# Editing a minibinder against ATP synthase subunit delta from Bacteroidota

Target sequence: MSTSRIASRYSKSLIDMATTSGKLDAIKEDMEMVAAICAESQDLRNLLKNPIVKSKDKIAVLNRVFSGTDTTTQEFIAYLTDKRRENELPNVASQYISTYNEIKGIASATVVSATPLSEDPMGKMKTYVSSLLSIKDIELNNVVDPSIIGGVIVKHEDRLLDKSVSKELREIRKQLIYN

Starting binder: SRRSRRRSRWRRRIARVKRAMRLLNLLIKLIQQFYKAFRGAGDSDEVREILDEMARDAIELIADLLA

Folding the sequences together gives this model.
Amino acid sequence: MSTSRIASRYSKSLIDMATTSGKLDAIKEDMEMVAAICAESQDLRNLLKNPIVKSKDKIAVLNRVFSGTDTTTQEFIAYLTDKRRENELPNVASQYISTYNEIKGIASATVVSATPLSEDPMGKMKTYVSSLLSIKDIELNNVVDPSIIGGVIVKHEDRLLDKSVSKELREIRKQLIYN
Amino acid sequence: SRRSRRRSRWRRRIARVKRAMRLLNLLIKLIQQFYKAFRGAGDSDEVREILDEMARDAIELIADLLA
């Protein structure tokens, strides 16, 4: 819910640049890598927030971390860092991906599971959710919550489908206690 | 599959980046502790230049790890 207005503005600028240059897909792949790396490295996030590290040095590090990305991506990251907004980079990446999906007609849904879903169950889940919601293209995000015990909870926009074991046990307990 | 190979490449890149950033963070912390220890000892401009050179050396080391 809490979406940064700063991230929104910069992500829109990047979408506009990518659209104009015909690089929308390439930069989307780059933003997925940016989001993944930023999510996985607390030390990188700490570096970006560290006010003692000069912007020039942050840019040098970010160029190395993201050396495999498109030149437009690297220039944008340098620009964002020059504006002292590098701490927003994960939010900008997330917003770019969201806007990209909107442009391409790709819906997003969250699958909550008790344990991480591997690639094969994830593919089957994508087909199931796509059919259930009558959505042609869907991207699934897996969130792990052991408290559901088993099964899945599917969240899409305001819709929730709870097929968890924990729900089933709660329903059985209610029948046993209140009847 | 193409998506599976992409995910494998990302996992290896992420692991390398995590190790490199851990090391860089530790080096920067060490450099900052040296600054604290020496900030009352003589020429502060000279100390700053030494710390800047140490920071650049740390960044070059990280570049080698990420190459």
């Amino acid at each position: 819910m809490s979406t940064s207005r700063i991230a929104s503005r910069y992500s829109k600028s990047l979408i506009d640049m990518a659209t104009t240059s015909g690089k929308l897909d390439a930069i989307k792949e780059d933003m997925e890598m940016v989001a993944a790396i930023c999510a996985e490295s607390q030390d990188l996030r700490n570096l970006l927030k560290n006010p003692i590290v000069k912007s020039k040095d942050k840019i040098a590090v970010l160029n190395r971390v993201f050396s495999g990305t498109d030149t437009t991506t690297q220039e944008f990251i340098a620009y964002l860092t020059d504006k002292r907004r590098e701490n927003e980079l994960p939010n900008v990446a997330s917003q770019y991906i969201s806007t990209y999906n909107e442009i391409k007609g790709i819906a997003s849904a969250t699958v909550v599971s008790a344990t991480p879903l591997s690639e094969d169950p994830m593919g089957k889940m994508k087909t199931y959710v796509s059919s259930l919601l009558s959505i042609k293209d869907i991207e699934l995000n897996n969130v792990v919550d052991p408290s559901i015990i088993g099964g899945v909870i599917v969240k899409h926009e305001d819709r929730l489908l709870d097929k968890s074991v924990s729900k089933e046990l709660r329903e059985i307990r209610k029948q046993l206690i209140y009847n | 599959s193409r998506r599976s190979r992409r995910r494998s490449r990302w996992r290896r890149r992420i692991a390398r980046v995590k190790r490199a950033m851990r090391l860089l963070n530790l080096l920067i912390k060490l450099i900052q502790q040296f600054y604290k220890a020496f900030r009352g000892a003589g020429d502060s401009d000279e100390v700053r230049e030494i710390l800047d050179e140490m920071a650049r050396d740390a960044i070059e080391l990280i570049a080698d790890l990420l190459a």

Every structure and effect reported here rests on a model's prediction of the interface, not on measurement.

## Round 1: S1E + Q32H

The binder's S1 only grazes target E119, and its Q32, in the first helix, lies lightly against target N50 and I52. The pair of edits is predicted to be tolerated. E1 remains marginal, while H32 rests its ring on I52. Both positions seem too peripheral for these changes to matter, and the starting design remains the reference.

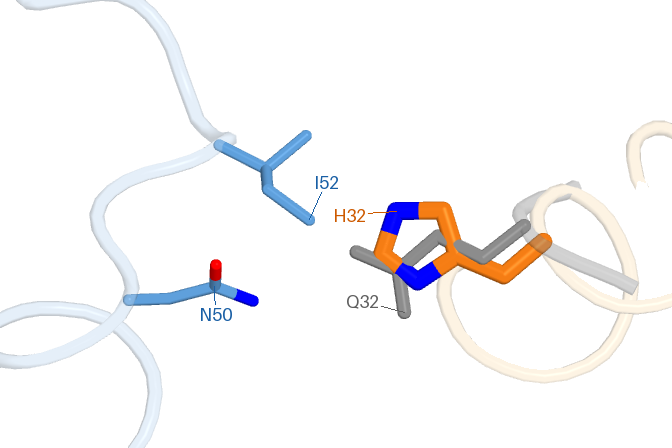
Q32H beside target N50 and I52, with the old side chain gray, the new one orange and target residues blue. The close-ups each come from a single predicted structure, whose polar contacts are dashed; only those that persist from model to model count as bonds in the text.

## Round 2: S1V + L66V

S1 has only its faint contact with target E119, whereas L66, at the end of the binder's second helix, lies against target R64 and V65. The change is predicted to be damaging and is dropped. V1 finds no lasting partner, V66 hardly reaches either target residue, and binder I14 leaves target A36. Valine's shorter reach at 66 is a plausible cause, though the edits are not separated.

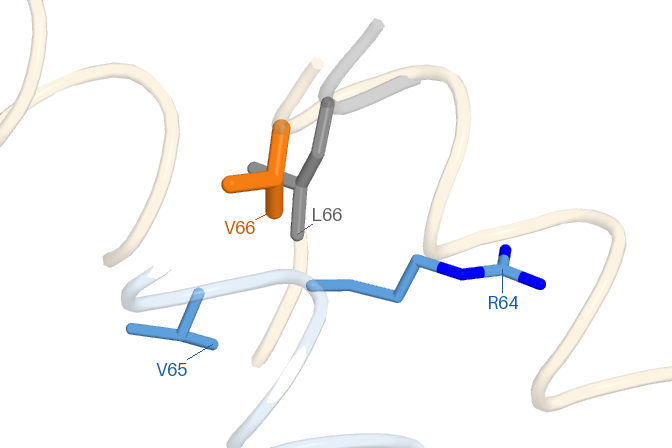
L66V with target R64 and V65.

## Round 3: V17L + L24K

In the binder's first helix, V17 sits against target I37 and V65, and L24 against target L47 and V61. Severe damage is predicted, and the reference stands. The model cannot place the variant reliably, so its contacts are unknown. Lysine may bring a charge into a hydrophobic patch, leucine may crowd a site that fits valine, or both.

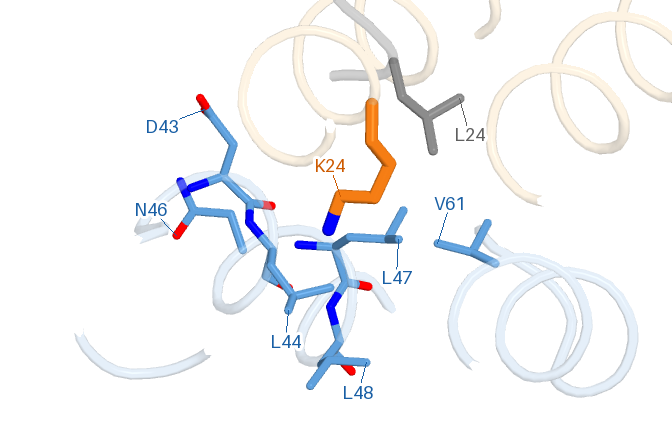
L24K laid onto the earlier design's pose, with target D43, L44, L47 and V61.

## Round 4: L51R

L51, in the binder's second helix, has no consistent contact with the target. Arginine here is predicted to be advantageous, and the variant becomes the reference. R51 reaches I52 in a target loop, although it also comes near the positive target K54. Its long aliphatic stem probably adds enough packing to outweigh that repulsion.

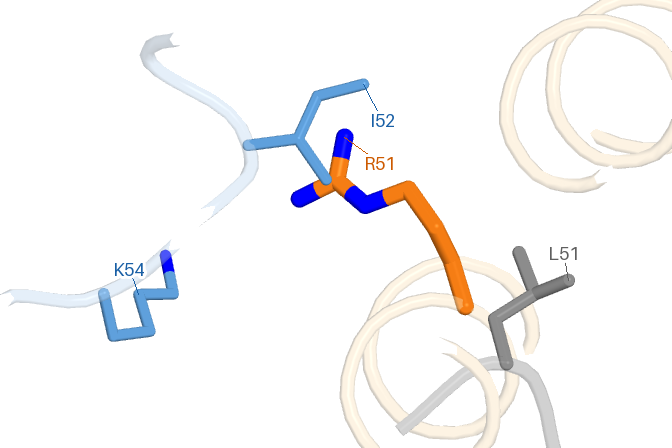
L51R with target I52 and K54.

## Round 5: W10K + A63R

The binder's W10 covers target E32 and M33, and its A63 lies against target R64. These edits are predicted to be severely damaging and are discarded. No dependable binding pose emerges. Lysine lacks tryptophan's broad surface, and arginine at 63 would face another arginine, so either could be responsible.

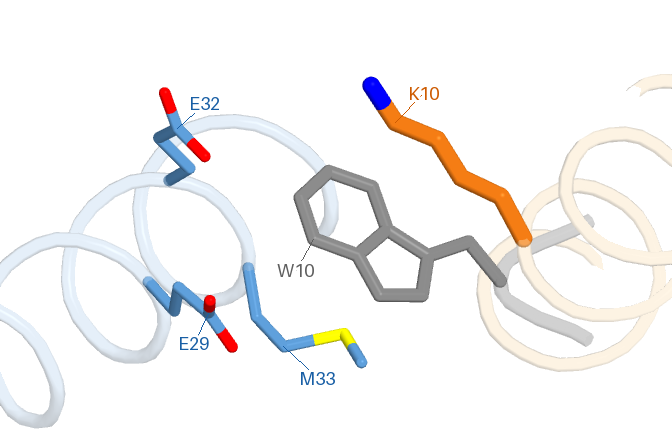
W10K laid onto the earlier design's pose, with target E29, E32 and M33.

## Round 6: R13I + A63P

Binder R13 hydrogen-bonds to the backbone of target R64 and V65, while binder A63 touches target R64. The prediction is heavily damaging, leaving the reference unchanged. Again the binder's placement is uncertain. Isoleucine cannot make those side-chain hydrogen bonds, and proline may disrupt the second helix, but this round cannot apportion the blame.

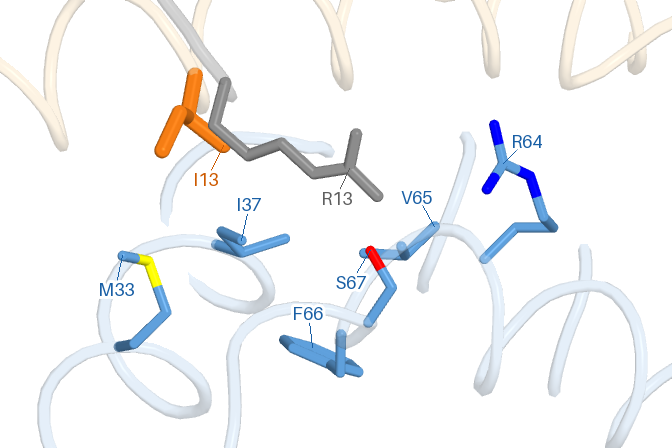
R13I with target M33, I37, R64 and V65.

## Round 7: V17N + D52P

Binder V17 contacts target I37 and V65, and D52, in the second helix, forms a salt bridge with target K54. Together the edits are predicted to be very damaging, and neither is kept. There is no trustworthy pose to inspect. Asparagine would put a polar amide against hydrocarbon, while proline would remove the salt bridge and could bend the helix.

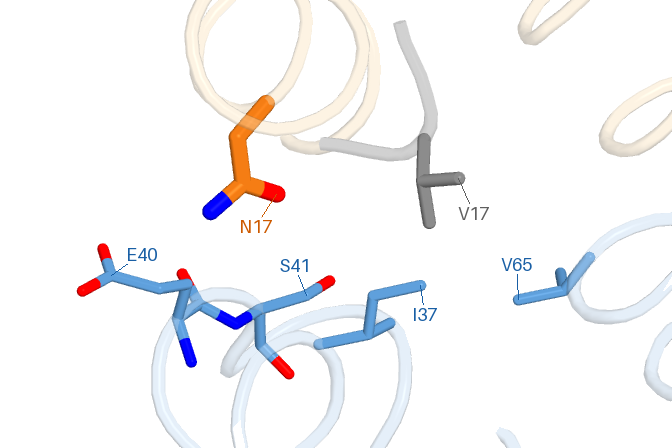
V17N laid onto the earlier design's pose, with target I37, E40, S41 and V65.

## Round 8: A55I + A63E

Both alanines belong to the binder's second helix: A55 has no regular target partner, and A63 rests on target R64. The combination is predicted to be advantageous and joins L51R in the new reference.

I55 brushes target I52 and D57, and E63 hydrogen-bonds through its backbone to target R64. Elsewhere, binder R56 gains a salt bridge with target D57, and binder R51 is no longer close to target K54. Added bulk at 55 and a negative charge near R64 could both help, although E63 shows no salt bridge.

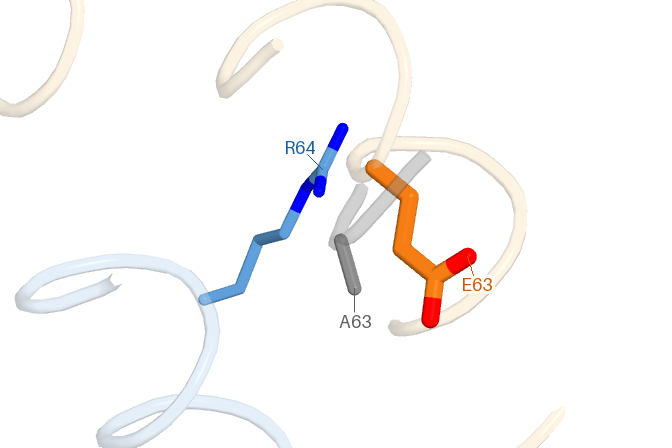
A63E with target R64.

## Round 9: N25Q + D45E

Binder N25 lies against target D43 and hydrogen-bonds to it, while binder D45 makes no steady contact. Lengthening both side chains is predicted to be neutral, so the reference stays. Q25 keeps the packing without the hydrogen bond, and E45 still has no partner. The binder's R56 loses its salt bridge, while its D52 settles against target K54. Neither lost interaction appears essential.

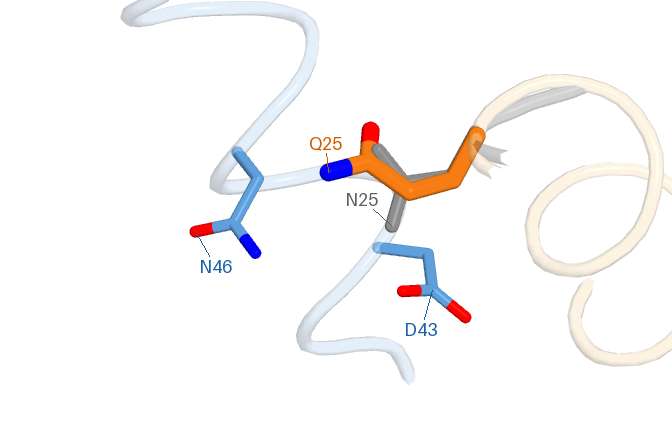
N25Q with target D43 and N46.

## Round 10: R56E

The binder's R56 pairs with target D57. Reversing its charge is predicted to be tolerated, but is not carried forward. E56 bridges to target K56 instead, while sitting near the negative D57, and binder D52 again leans on target K54. Because the target offers both charges side by side, either sign can apparently find a partner.

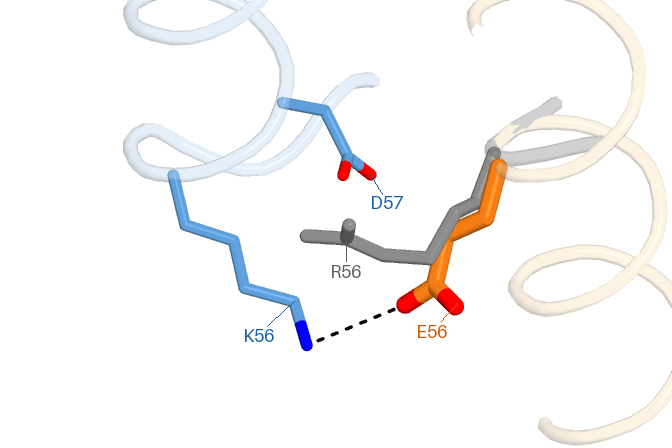
Binder edit R56E with target K56 and D57.

## Round 11: I55S

Binder I55 makes light contact with target I52 and D57. Serine proves damaging in the prediction, and isoleucine is retained. S55 has no lasting contact, and the salt bridge from binder R56 to target D57 disappears. That bridge was also lost without penalty in rounds 9 and 10, so the missing hydrophobic bulk is the likelier cause. This suggests that A55I contributed to the gain in round 8.

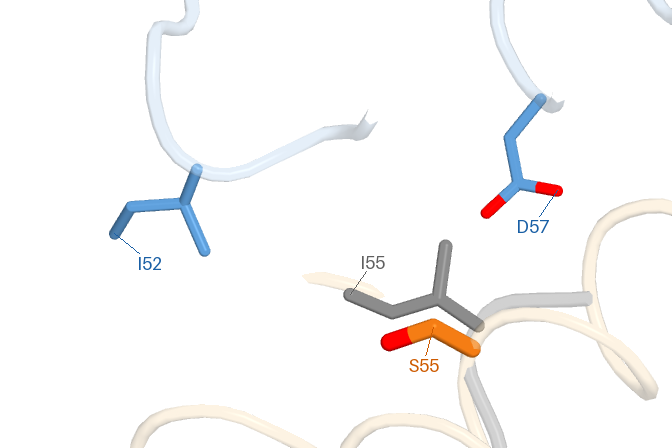
I55S with target I52 and D57.

## Round 12: E63R + L66A

The backbone of binder E63 hydrogen-bonds to target R64, and binder L66 lies on target R64 and V65. The model predicts the pair to be damaging, and it is set aside. R63 packs against R64, but A66 scarcely reaches it. Binder R13 trades its bond to the backbone of target R64 for one to S67 and gains contact with target M33.

Like charges at 63 and lost packing at 66 may both count. Since a pose survives with R63 here, W10K becomes the stronger suspect in round 5.

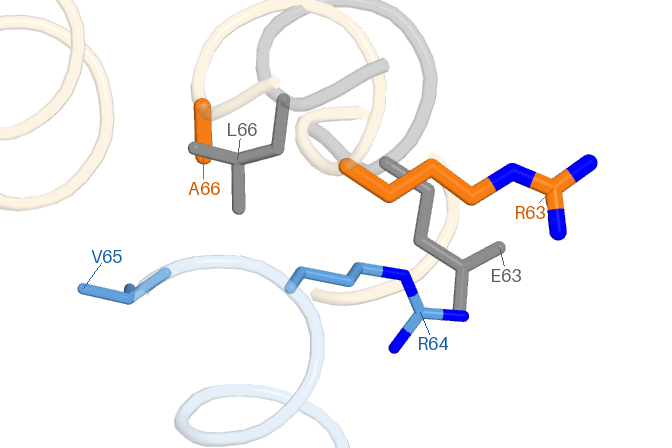
E63R + L66A with target R64 and V65.

## Round 13: R13E + Q32A

Binder R13 bonds to the backbone of target R64 and V65, and binder Q32 now rests on target I52. These edits are predicted to be tolerated, and the reference is unchanged. E13 only skims V65 and A32 only skims I52, while binder D52 gains packing on target K54. Arginine's hydrogen bonds thus seem dispensable, which points toward the proline in round 6.

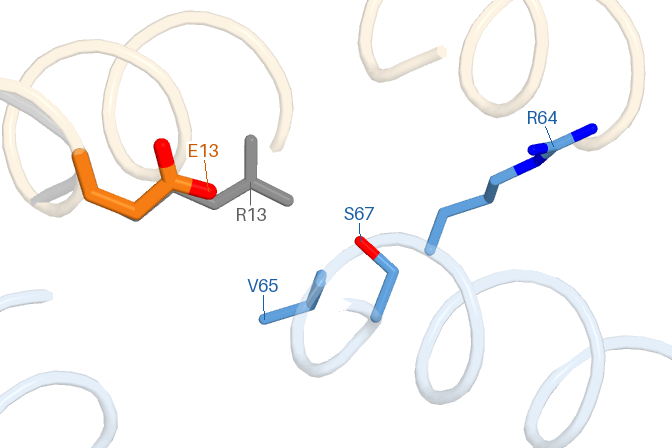
R13E with target R64, V65 and S67.

## Round 14: K18N + I59Y

In the binder's first helix, K18 lies along target E40 and S41 and forms a salt bridge with E40. In the second, I59 contacts target D57 and V61. The result is predicted to be severely damaging and is not kept.

N18 hydrogen-bonds to S41 and the backbone of E40 but cannot pair charges, and Y59 keeps isoleucine's partners. Binder I14 takes over target I37 from V17, and binder N25 loses target D43 altogether. The missing salt bridge may be costly, or the bulky tyrosine may shift the helices.

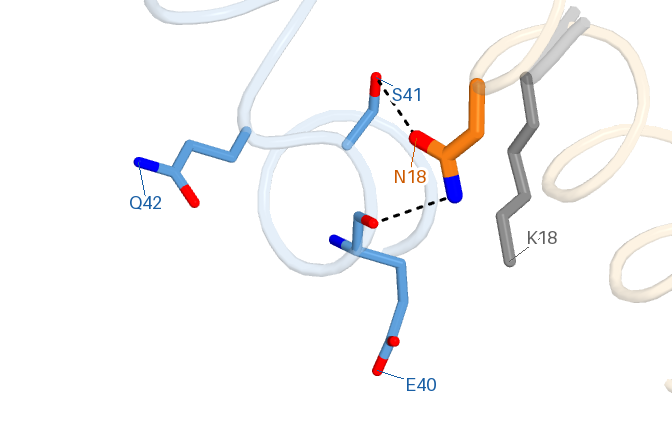
K18N with target E40, S41 and Q42.

## Round 15: R13H + L66P

Binder R13 and L66 both meet target R64 and V65, one by hydrogen bonds and the other by packing. Replacing them is predicted to be neutral, and the reference holds. H13 keeps a bond to the backbone of V65 and touches target M33. P66 lies on target S67, and the backbones of binder residues 59, 62, 65 and 66 hydrogen-bond to target R64. The helix end seems to rearrange, perhaps providing compensation that valine and alanine at 66 do not.

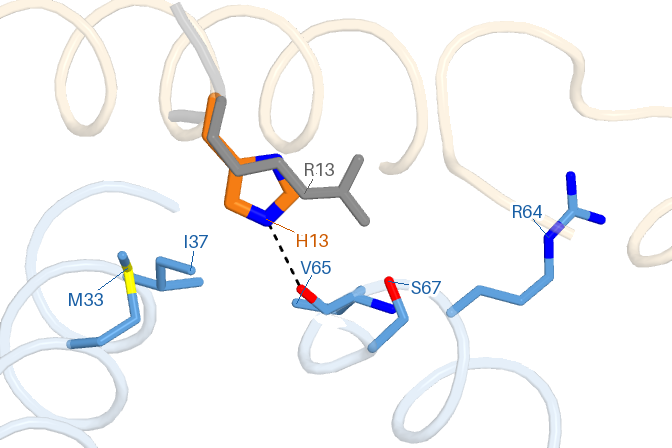
R13H with target M33, R64, V65 and S67.

## Round 16: R13Q + M21K

Binder R13 contacts the backbone of target R64 and V65, while M21, in the first helix, nestles among target D43, L44 and V61. A severely damaging effect is predicted, and both edits are dropped. The model finds no convincing pose. As position 13 accepts glutamate and histidine, the likelier cause is lysine's charge beside the nonpolar L44 and V61.

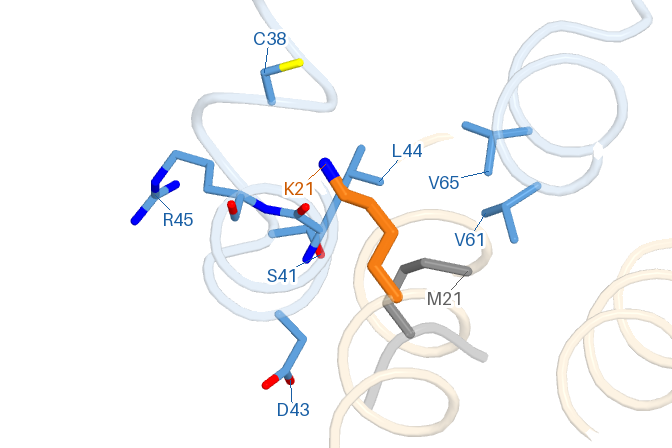
M21K laid onto the earlier design's pose, with target D43, L44, V61 and V65.

## Round 17: M21A + N25H

Binder M21 fills the space by target D43, L44 and V61, and binder N25 packs against and hydrogen-bonds to D43. This variant is predicted to be highly damaging, so the reference remains. H25 preserves both of asparagine's interactions, but A21 only grazes target S41, D43 and L44, and binder R56 loses its salt bridge. Read with round 16, this suggests that position 21 needs both size and nonpolar character.

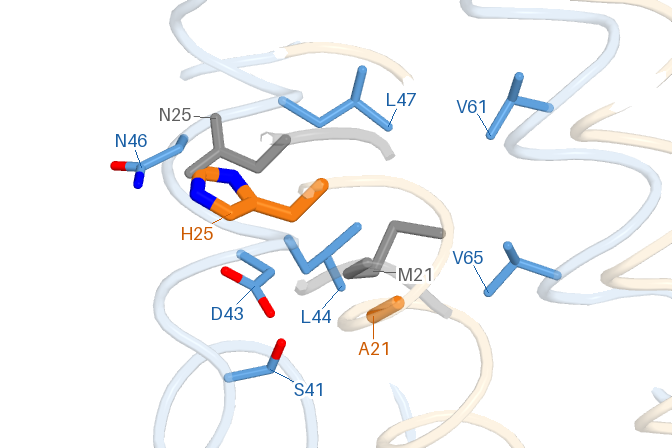
M21A + N25H with target S41, D43, L44 and V61.

## Round 18: R13W + I59V

Binder R13 bonds to the backbone of target R64 and V65, and binder I59 sits on target D57 and V61. The edits are predicted to be advantageous, and both enter the reference.

W13 keeps a hydrogen bond to the backbone of V65 and also packs against that residue, while V59 retains isoleucine's partners. Target I37 passes from binder V17 to I14, and the bridge from binder R56 to target D57 is lost. Tryptophan's combination of a donor and a broad ring may explain the gain, but the smaller valine could also ease the fit.

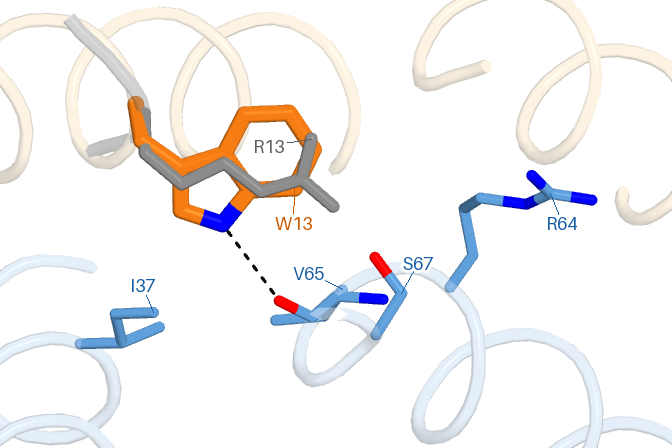
R13W with target I37, R64, V65 and S67.

## The resulting design

The best design overall carries R13W + L51R + A55I + I59V + A63E. It is predicted to be far better than the start, and its interface is modelled with confidence.

Final binder: SRRSRRRSRWRRWIARVKRAMRLLNLLIKLIQQFYKAFRGAGDSDEVREIRDEMIRDAVELIEDLLA

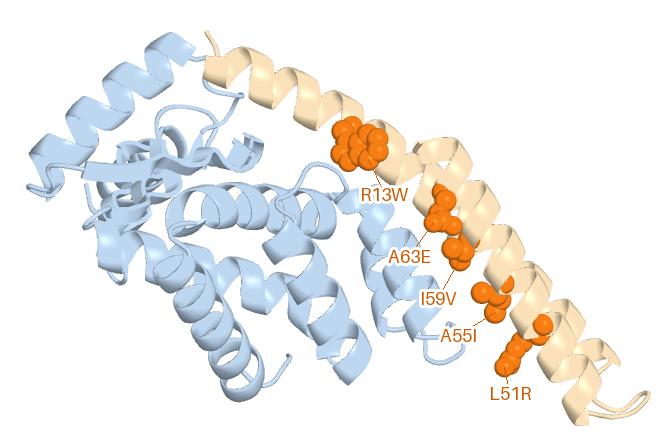
The final complex, with the target pale blue, the binder pale orange and side chains that differ from the start as orange spheres.

## What this target wants from a binder

The predictions favor a hydrophobic face on the binder's first helix: W10 over target E32 and M33, I14 and V17 against I37 and V65, M21 against L44 and V61, and L24 on L47. Position 21 appears to need a long nonpolar side chain. Position 13 accepts several types, with tryptophan in the best design. Alongside, binder R6, K18 and R22 pair with target E32, E40 and D43.

On the binder's second helix, the predictions favor arginine at 51 and isoleucine at 55, both reaching target I52, with D52 pairing with target K54. They also favor a compact aliphatic residue at 59 against target V61, and glutamate at 63 and leucine at 66 near target R64. Binder positions 32 and 56 appear permissive.

The changes to avoid are charged or polar residues on the hydrophobic face, a small residue at 21 or 55, valine or alanine at 66, arginine at 63, proline within the second helix short of its tip, and K18N + I59Y. Except for I55S, these warnings come from paired edits, so each residue's share is an inference.